Side-chain changes in a minibinder against an Alistipes lipocalin family protein

The target was a lipocalin family protein from uncultured Alistipes sp.

Target sequence: MFAAFALSSCGGGDDNNGGGGGQVGNDGIVGDWVLESYGGSSELAGKVYARFTDSGSFELYQNINEAGFTEFTGSYDYSDGKLSGTYSDGKAWKETYSVQVTKTTLKLTESGNKVAQFTATTIPDWVTTRASFAEVPAEERFF

Starting minibinder sequence: QQVKKMIKALEKRIKFYSGFKEFYARMIAALKASKDKSEAARRRLAELEEKYEILRMILAELEEQLRQARAQQ

Predicted starting complex, target first:
Amino acid sequence: MFAAFALSSCGGGDDNNGGGGGQVGNDGIVGDWVLESYGGSSELAGKVYARFTDSGSFELYQNINEAGFTEFTGSYDYSDGKLSGTYSDGKAWKETYSVQVTKTTLKLTESGNKVAQFTATTIPDWVTTRASFAEVPAEERFF
Amino acid sequence: QQVKKMIKALEKRIKFYSGFKEFYARMIAALKASKDKSEAARRRLAELEEKYEILRMILAELEEQLRQARAQQ
């Protein structure tokens, strides 16, 4: 519980669903998420995990090339239904996403309408502990 | 020149890993400041410190390689 949600305020009691999705405060996206589909394809299902914390940090774990999970970290900004971020190496995310979020689902829509669909989860310990800090080019990072 | 290319590559790698190290340092500081003494918080802190130590060791090696490369100019 604590490791998945560093602050207890992410306990999910507050549903900020005003305006039909995409207008959810940080509490709505705070938590652990696993990718189920991207652009309608399940090819990457289970190969991408994201964590958003109360403090405005994110963690990204990806295993897109099937060589094992790699880890990236940084800060995110979630306001006016838009989600964007900056990696800890200073690189911006490739997209600013439109967000639709519920207690169990997170939908991130790119400007070209491609959709990353996530489900609430607990990131497995073996993912967080075994992930490497590999030098993956910014264009190969999921975000 | 080959040495100059190597120095540039090392500088980029150091910046990359330094970003991770600073991130983990901030998370460690925040967790300590929270005064959360639960078993879950202790486990989280241990995990963060282990990752910080890995990053410290990677950077120490890269910084030594950079010092050696600069001495070759």

All structures and binding effects described here were predicted by computation, not measured.

Step 1. F23L, in the binder's first helix, was far inferior by the score to the starting sequence, which remained the parent. Phe23 had rested against Ser57, Thr73 and Gly74 on the target's strands. With leucine there, the binder could not be placed reliably, so losing the ring's broad surface is only a plausible explanation.

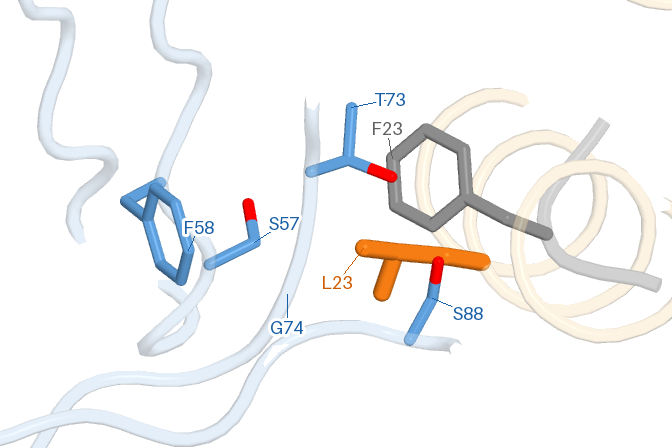
F23L beside target Ser57, Phe58, Thr73, Gly74 and Ser88, with the old side chain in gray, the new one in orange and target residues in blue. In every panel, a dashed line is a polar contact in that particular model; the text counts only contacts that most of the models share.

Step 2. R13K, also in the first helix, scored about level with the parent sequence and was not kept. Lysine still lay against target Glu135 but lacked arginine's salt bridge to it, and binder Tyr17 lost its hydrogen bond to the same glutamate. Those two polar links apparently counted for little here.

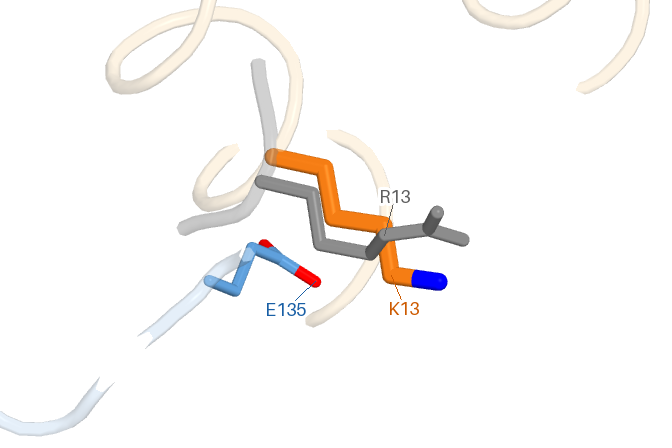
R13K shown with target Glu135.

Step 3. I54K, in the second helix, was superior by the score and was carried forward. Isoleucine had only grazed target Phe133, whereas lysine packed against it, probably helped by its longer reach. Binder Tyr24 also gained contact with target Thr73, while binder Lys51 lost its packing on Phe133, so the benefit may have come from several small adjustments.

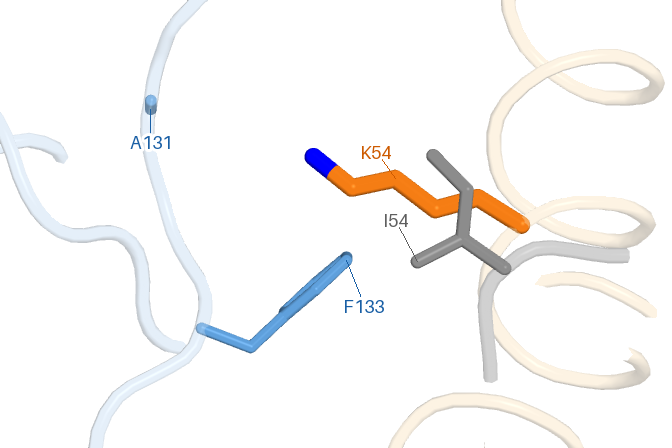
I54K near target Ala131 and Phe133.

Step 4. K51A, in the second helix, proved far inferior by the score and was discarded. Lys51 had formed a salt bridge with target Glu71 and a hydrogen bond to the backbone of target Thr128. Alanine's methyl group can do neither, which likely explains the result, although the variant gave no dependable binding arrangement to inspect.

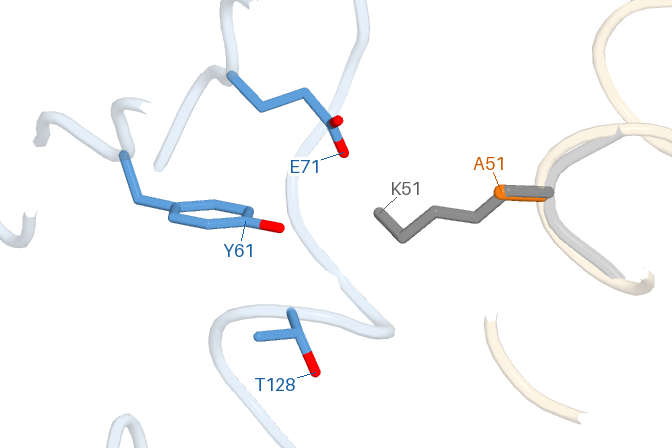
K51A overlaid on the earlier design's pose, with target Tyr61, Glu71 and Thr128.

Step 5. With F16Y in the first helix, the design was superior by the score and became the parent sequence. The ring stayed against target Asp89 and Glu135, and packing on target Ala134 gave way to a hydrogen bond with its backbone. Binder Phe20 also traded contact with target Glu71 for Ser88 and Asp89. A hydroxyl seems to have suited this polar loop surface, though the change at Phe20 may have contributed.

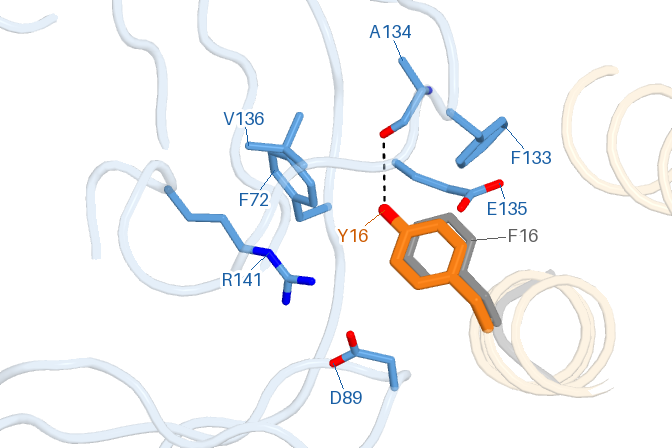
F16Y among target Phe72, Asp89, Phe133, Ala134, Glu135, Val136 and Arg141.

Step 6. F20A came out far inferior by the score and was dropped. From the first helix, Phe20 had spanned target Phe72, Thr73, Ser88, Asp89 and Phe133, linking a strand with neighbouring loops. Alanine reached only Phe133, and binder Arg13 and Lys51 lost some packing too. Removing the ring presumably left a gap in the middle of the interface.

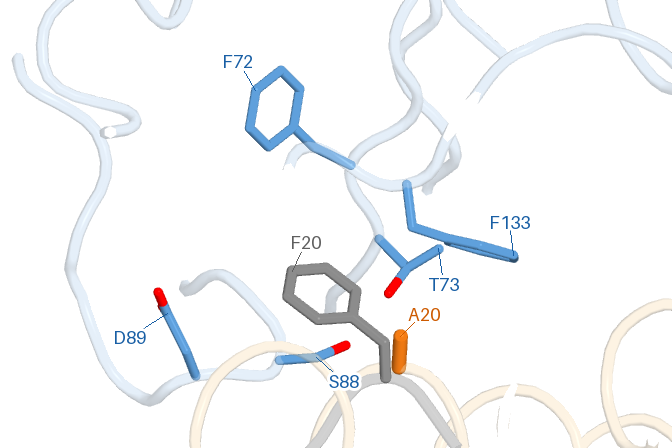
F20A with target Phe72, Thr73, Ser88, Asp89 and Phe133.

Step 7. M27F, further along the first helix, was far inferior by the score, so methionine stayed. Met27 had lightly brushed target Thr53 and Ser57. Phenylalanine settled against Thr53, but binder Phe20 lost contact with target Phe133. The rigid ring may have gained a peripheral contact at the expense of a more central one.

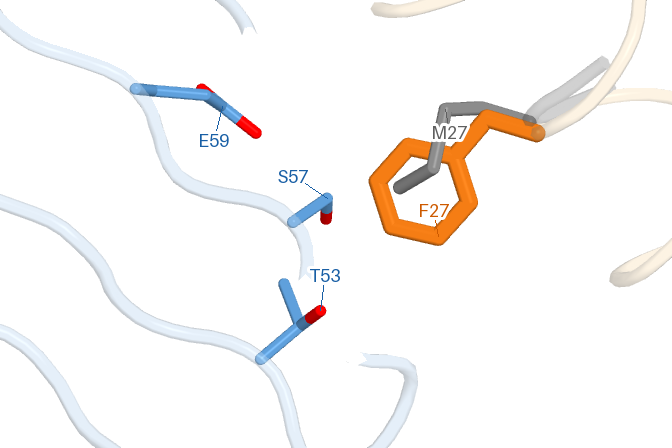
M27F next to target Thr53, Ser57 and Glu59.

Step 8. F23L, now made in a parent sequence carrying I54K+F16Y, was again far inferior by the score and was rejected. This time the contacts could be read: leucine kept target Thr73 and Gly74 but lost Ser57, and binder Phe20 came away from target Ser88 and Asp89. A new hydrogen bond from binder Lys51 to target Tyr61 did not compensate. A flat ring probably covered this strand surface better than a branched chain.

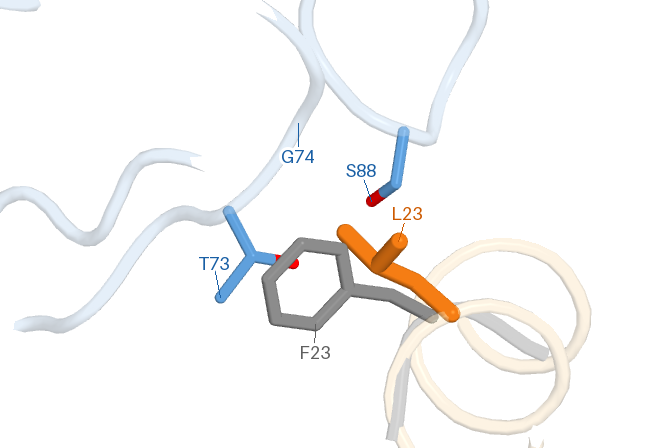
F23L with the old binder overlaid on the new pose, showing target Thr73, Gly74 and Ser88.

Step 9. L55G, in the second helix, left the design inferior by the score and was set aside. Leucine had packed against target Phe133, which glycine hardly reached, and binder Arg13 and Tyr17 each lost an interaction with target Glu135. Both the missing hydrophobic surface and glycine's tendency to loosen helices could have mattered.

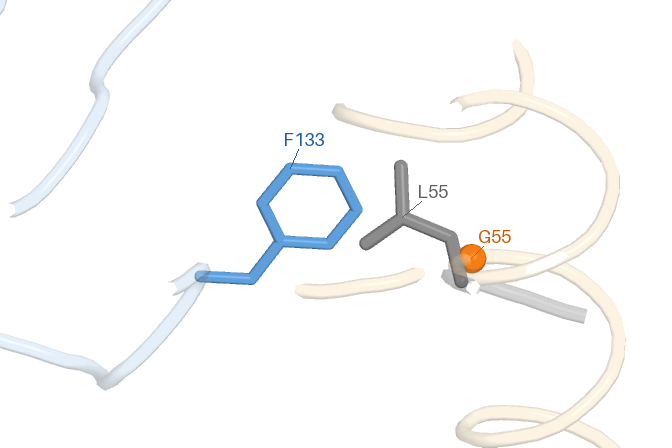
L55G beside target Phe133.

Step 10. Y17F, in the first helix, was inferior by the score and was not adopted. Phenylalanine preserved the packing on target Phe133 and Glu135 but could not hydrogen bond to the Phe133 backbone or the Glu135 side chain. That points to a useful role for the hydroxyl, although step 2 suggested that the Glu135 bond alone was dispensable.

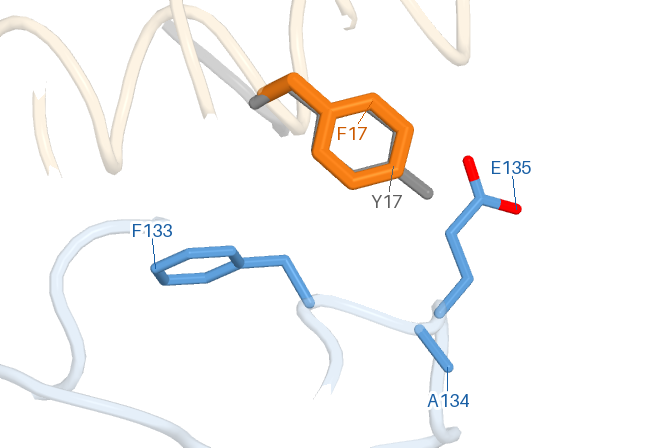
Y17F alongside target Phe133, Ala134 and Glu135.

Step 11. G19Q, in the first helix, made essentially no difference to the score, and the parent sequence stood. Glutamine packed against target Ser88 and Asp89, where glycine had only skimmed Ser88. Meanwhile, binder Arg13 lost its packing and salt bridge with target Glu135, and binder Tyr17 lost its bond to the target Phe133 backbone. The gains and losses may have cancelled.

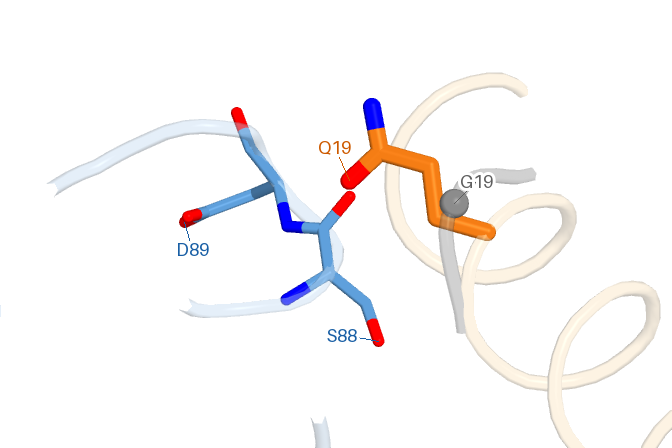
G19Q near target Ser88 and Asp89.

Step 12. K51R was inferior by the score, and lysine was retained. In this parent sequence, binder Lys51 packed against target Glu71, Thr128 and Phe133. Arginine kept the Glu71 salt bridge and the Phe133 contact, but lost the other packing and bonded to the backbone of target Ala131 instead of Thr128. Positive charge alone thus seemed insufficient, with the broader guanidinium group perhaps fitting less well than lysine's compact amine.

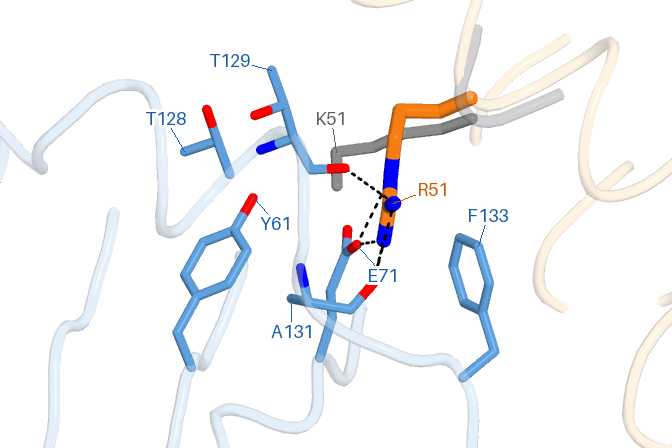
K51R surrounded by target Tyr61, Glu71, Thr128, Thr129, Ala131 and Phe133.

Step 13. F20Y was superior by the score and joined I54K+F16Y in the parent sequence. Tyrosine preserved the ring's contacts with target Phe72, Thr73, Ser88, Asp89 and Phe133 and added a hydrogen bond to Asp89. The likely advantage was a donor placed near a carboxylate without any sacrifice of packing.

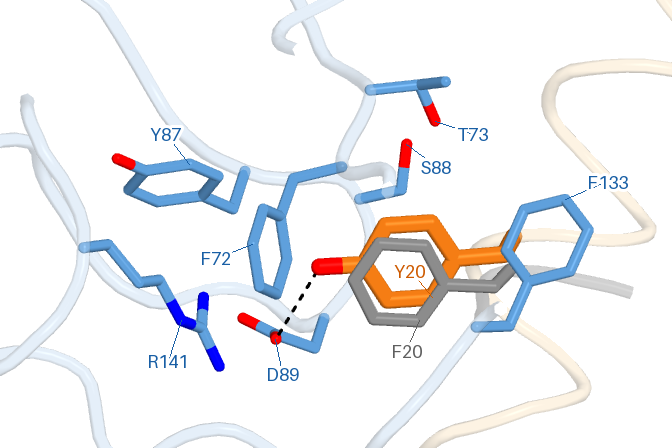
F20Y among target Phe72, Thr73, Tyr87, Ser88, Asp89, Phe133 and Arg141.

Step 14. K51H gave a design inferior by the score, which was not kept. Histidine maintained the bond to the target Thr128 backbone and packed against target Tyr61, Glu71 and Phe133, but a hydrogen bond replaced the Glu71 salt bridge. Histidine is mostly uncharged at neutral pH, so weaker charge pairing is a reasonable explanation. A salt bridge gained between binder Arg43 and target Asp125 did not make up the difference.

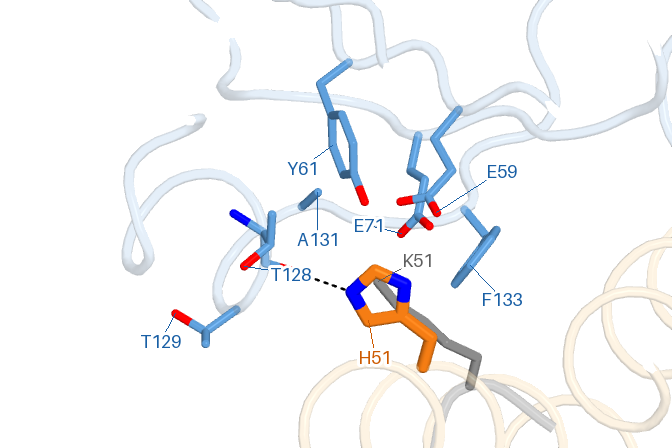
K51H with target Glu59, Tyr61, Glu71, Thr128, Thr129, Ala131 and Phe133.

Step 15. E64R, late in the second helix, scored about the same as the parent sequence and was not carried forward. Neither glutamate nor arginine made lasting contact with the target, which probably explains why even a charge reversal was tolerated.

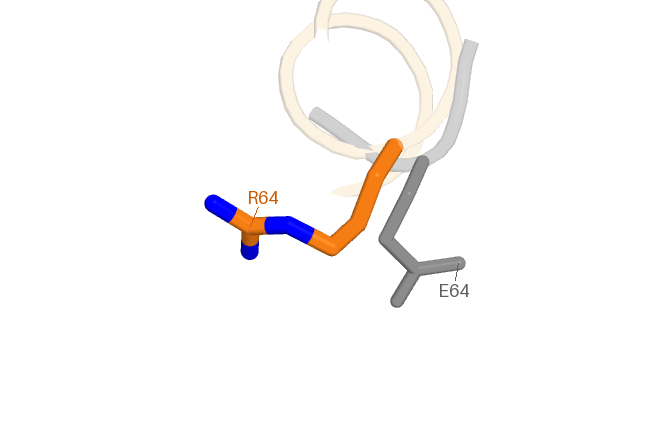
E64R, with no target residue close enough to draw.

Step 16. After I28V in the first helix, the score was practically unchanged, and isoleucine stayed. Neither side chain engaged the target consistently, and the binder apparently accommodated the slightly smaller branched residue.

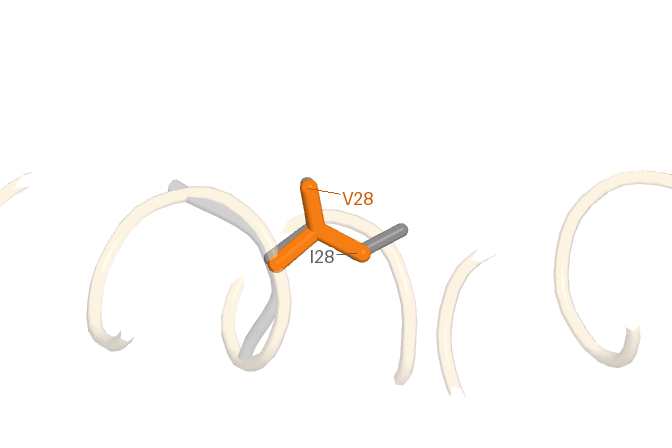
I28V, with no target residue within drawing range.

Step 17. L55F was far inferior by the score and was discarded. Phenylalanine touched target Phe133 as leucine had, but its neighbours rearranged. Binder Tyr20 lost its hydrogen bond to target Asp89, binder Tyr24 came off Phe133, and binder Lys54 exchanged a bond to the target Thr129 backbone for packing on Phe133. Although binder Lys51 gained a bond to target Tyr61, the extra bulk seems to have disturbed the surrounding fit.

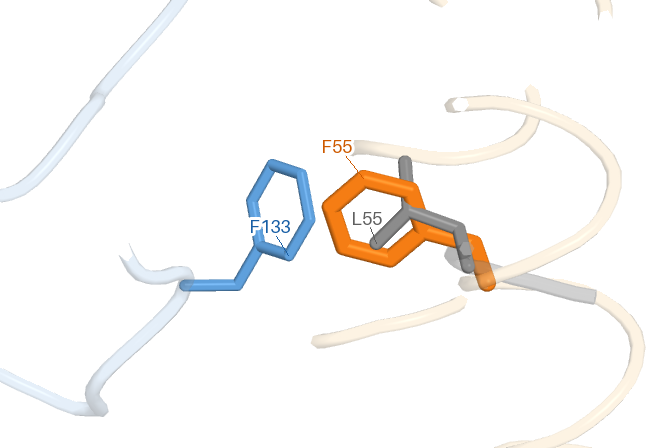
L55F next to target Phe133.

Step 18. Y20E was far inferior to the parent sequence by the score, so tyrosine remained. Glutamate hydrogen bonded to target Thr73 and still touched Phe133, but gave up the packing on Phe72, Thr73, Ser88 and Asp89, along with the Asp89 hydrogen bond. As with alanine, the missing ring was the likely cause, and a negative charge near target Asp89 and Glu71 may have added to the cost.

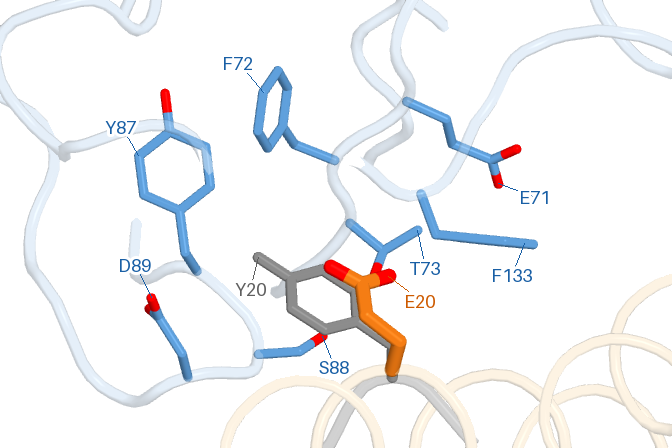
Y20E amid target Glu71, Phe72, Thr73, Tyr87, Ser88, Asp89 and Phe133.

Step 19. K51F turned out far inferior by the score and was rejected. The ring packed against target Glu71 and Phe133, but the Glu71 salt bridge and the bond to the target Thr128 backbone were gone, and the binder shifted on the target. Hydrophobic contact apparently could not replace those polar links.

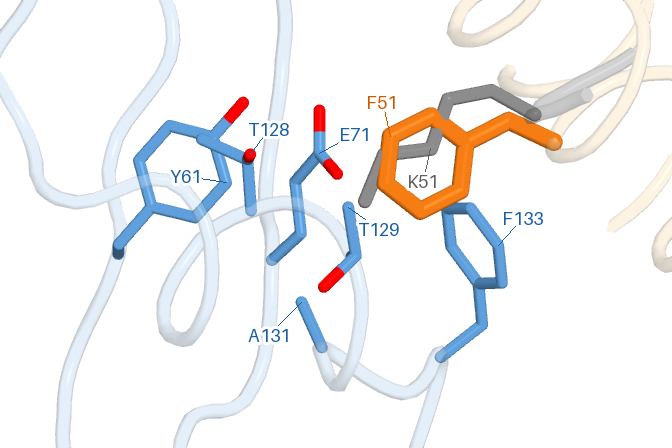
K51F beside target Tyr61, Glu71, Thr128, Thr129, Ala131 and Phe133.

The best design overall carried F16Y+F20Y+I54K. It was far superior to the starting sequence by the score, and its interface was predicted with confidence.

Final minibinder sequence: QQVKKMIKALEKRIKYYSGYKEFYARMIAALKASKDKSEAARRRLAELEEKYEKLRMILAELEEQLRQARAQQ

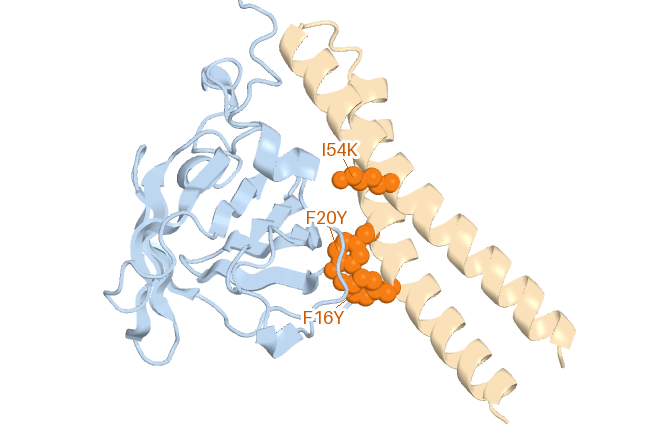
The whole final complex, with the target in pale blue, the binder in pale orange and the side chains changed by F16Y+F20Y+I54K as orange spheres.

Against this target, the predictions favored a row of aromatic side chains on the binder's first helix. Position 20 needed a ring spanning target Phe72, Thr73, Ser88, Asp89 and Phe133, preferably tyrosine with its bond to Asp89. Position 23 favored phenylalanine over leucine on target Ser57, Thr73 and Gly74. Tyrosine was preferred to phenylalanine at positions 16 and 17, along the target loop from Phe133 to Glu135, although the backbone bond first seen for Tyr16 was absent from the final model. Binder Tyr24 also bonded to target Glu71 but was never varied.

On the second helix, the predictions favored lysine at position 51, pairing with target Glu71 while bonding to the Thr128 backbone. Arginine and histidine each kept only part of that arrangement and were inferior, while alanine and phenylalanine were far inferior. Lysine was preferred to isoleucine at position 54, where it ended up bonded to the target Thr129 backbone, and position 55 was best served by a medium-sized leucine against target Phe133.

The changes to avoid, by these predictions, were removing the ring at binder position 20 or 23, replacing Lys51, placing phenylalanine at 27 or 55, and stripping 55 to glycine. The substitutions tried at 13, 19, 28 and 64 made little difference. The predicted gains came from adding polar groups at positions already touching the target while leaving the aromatic packing largely in place.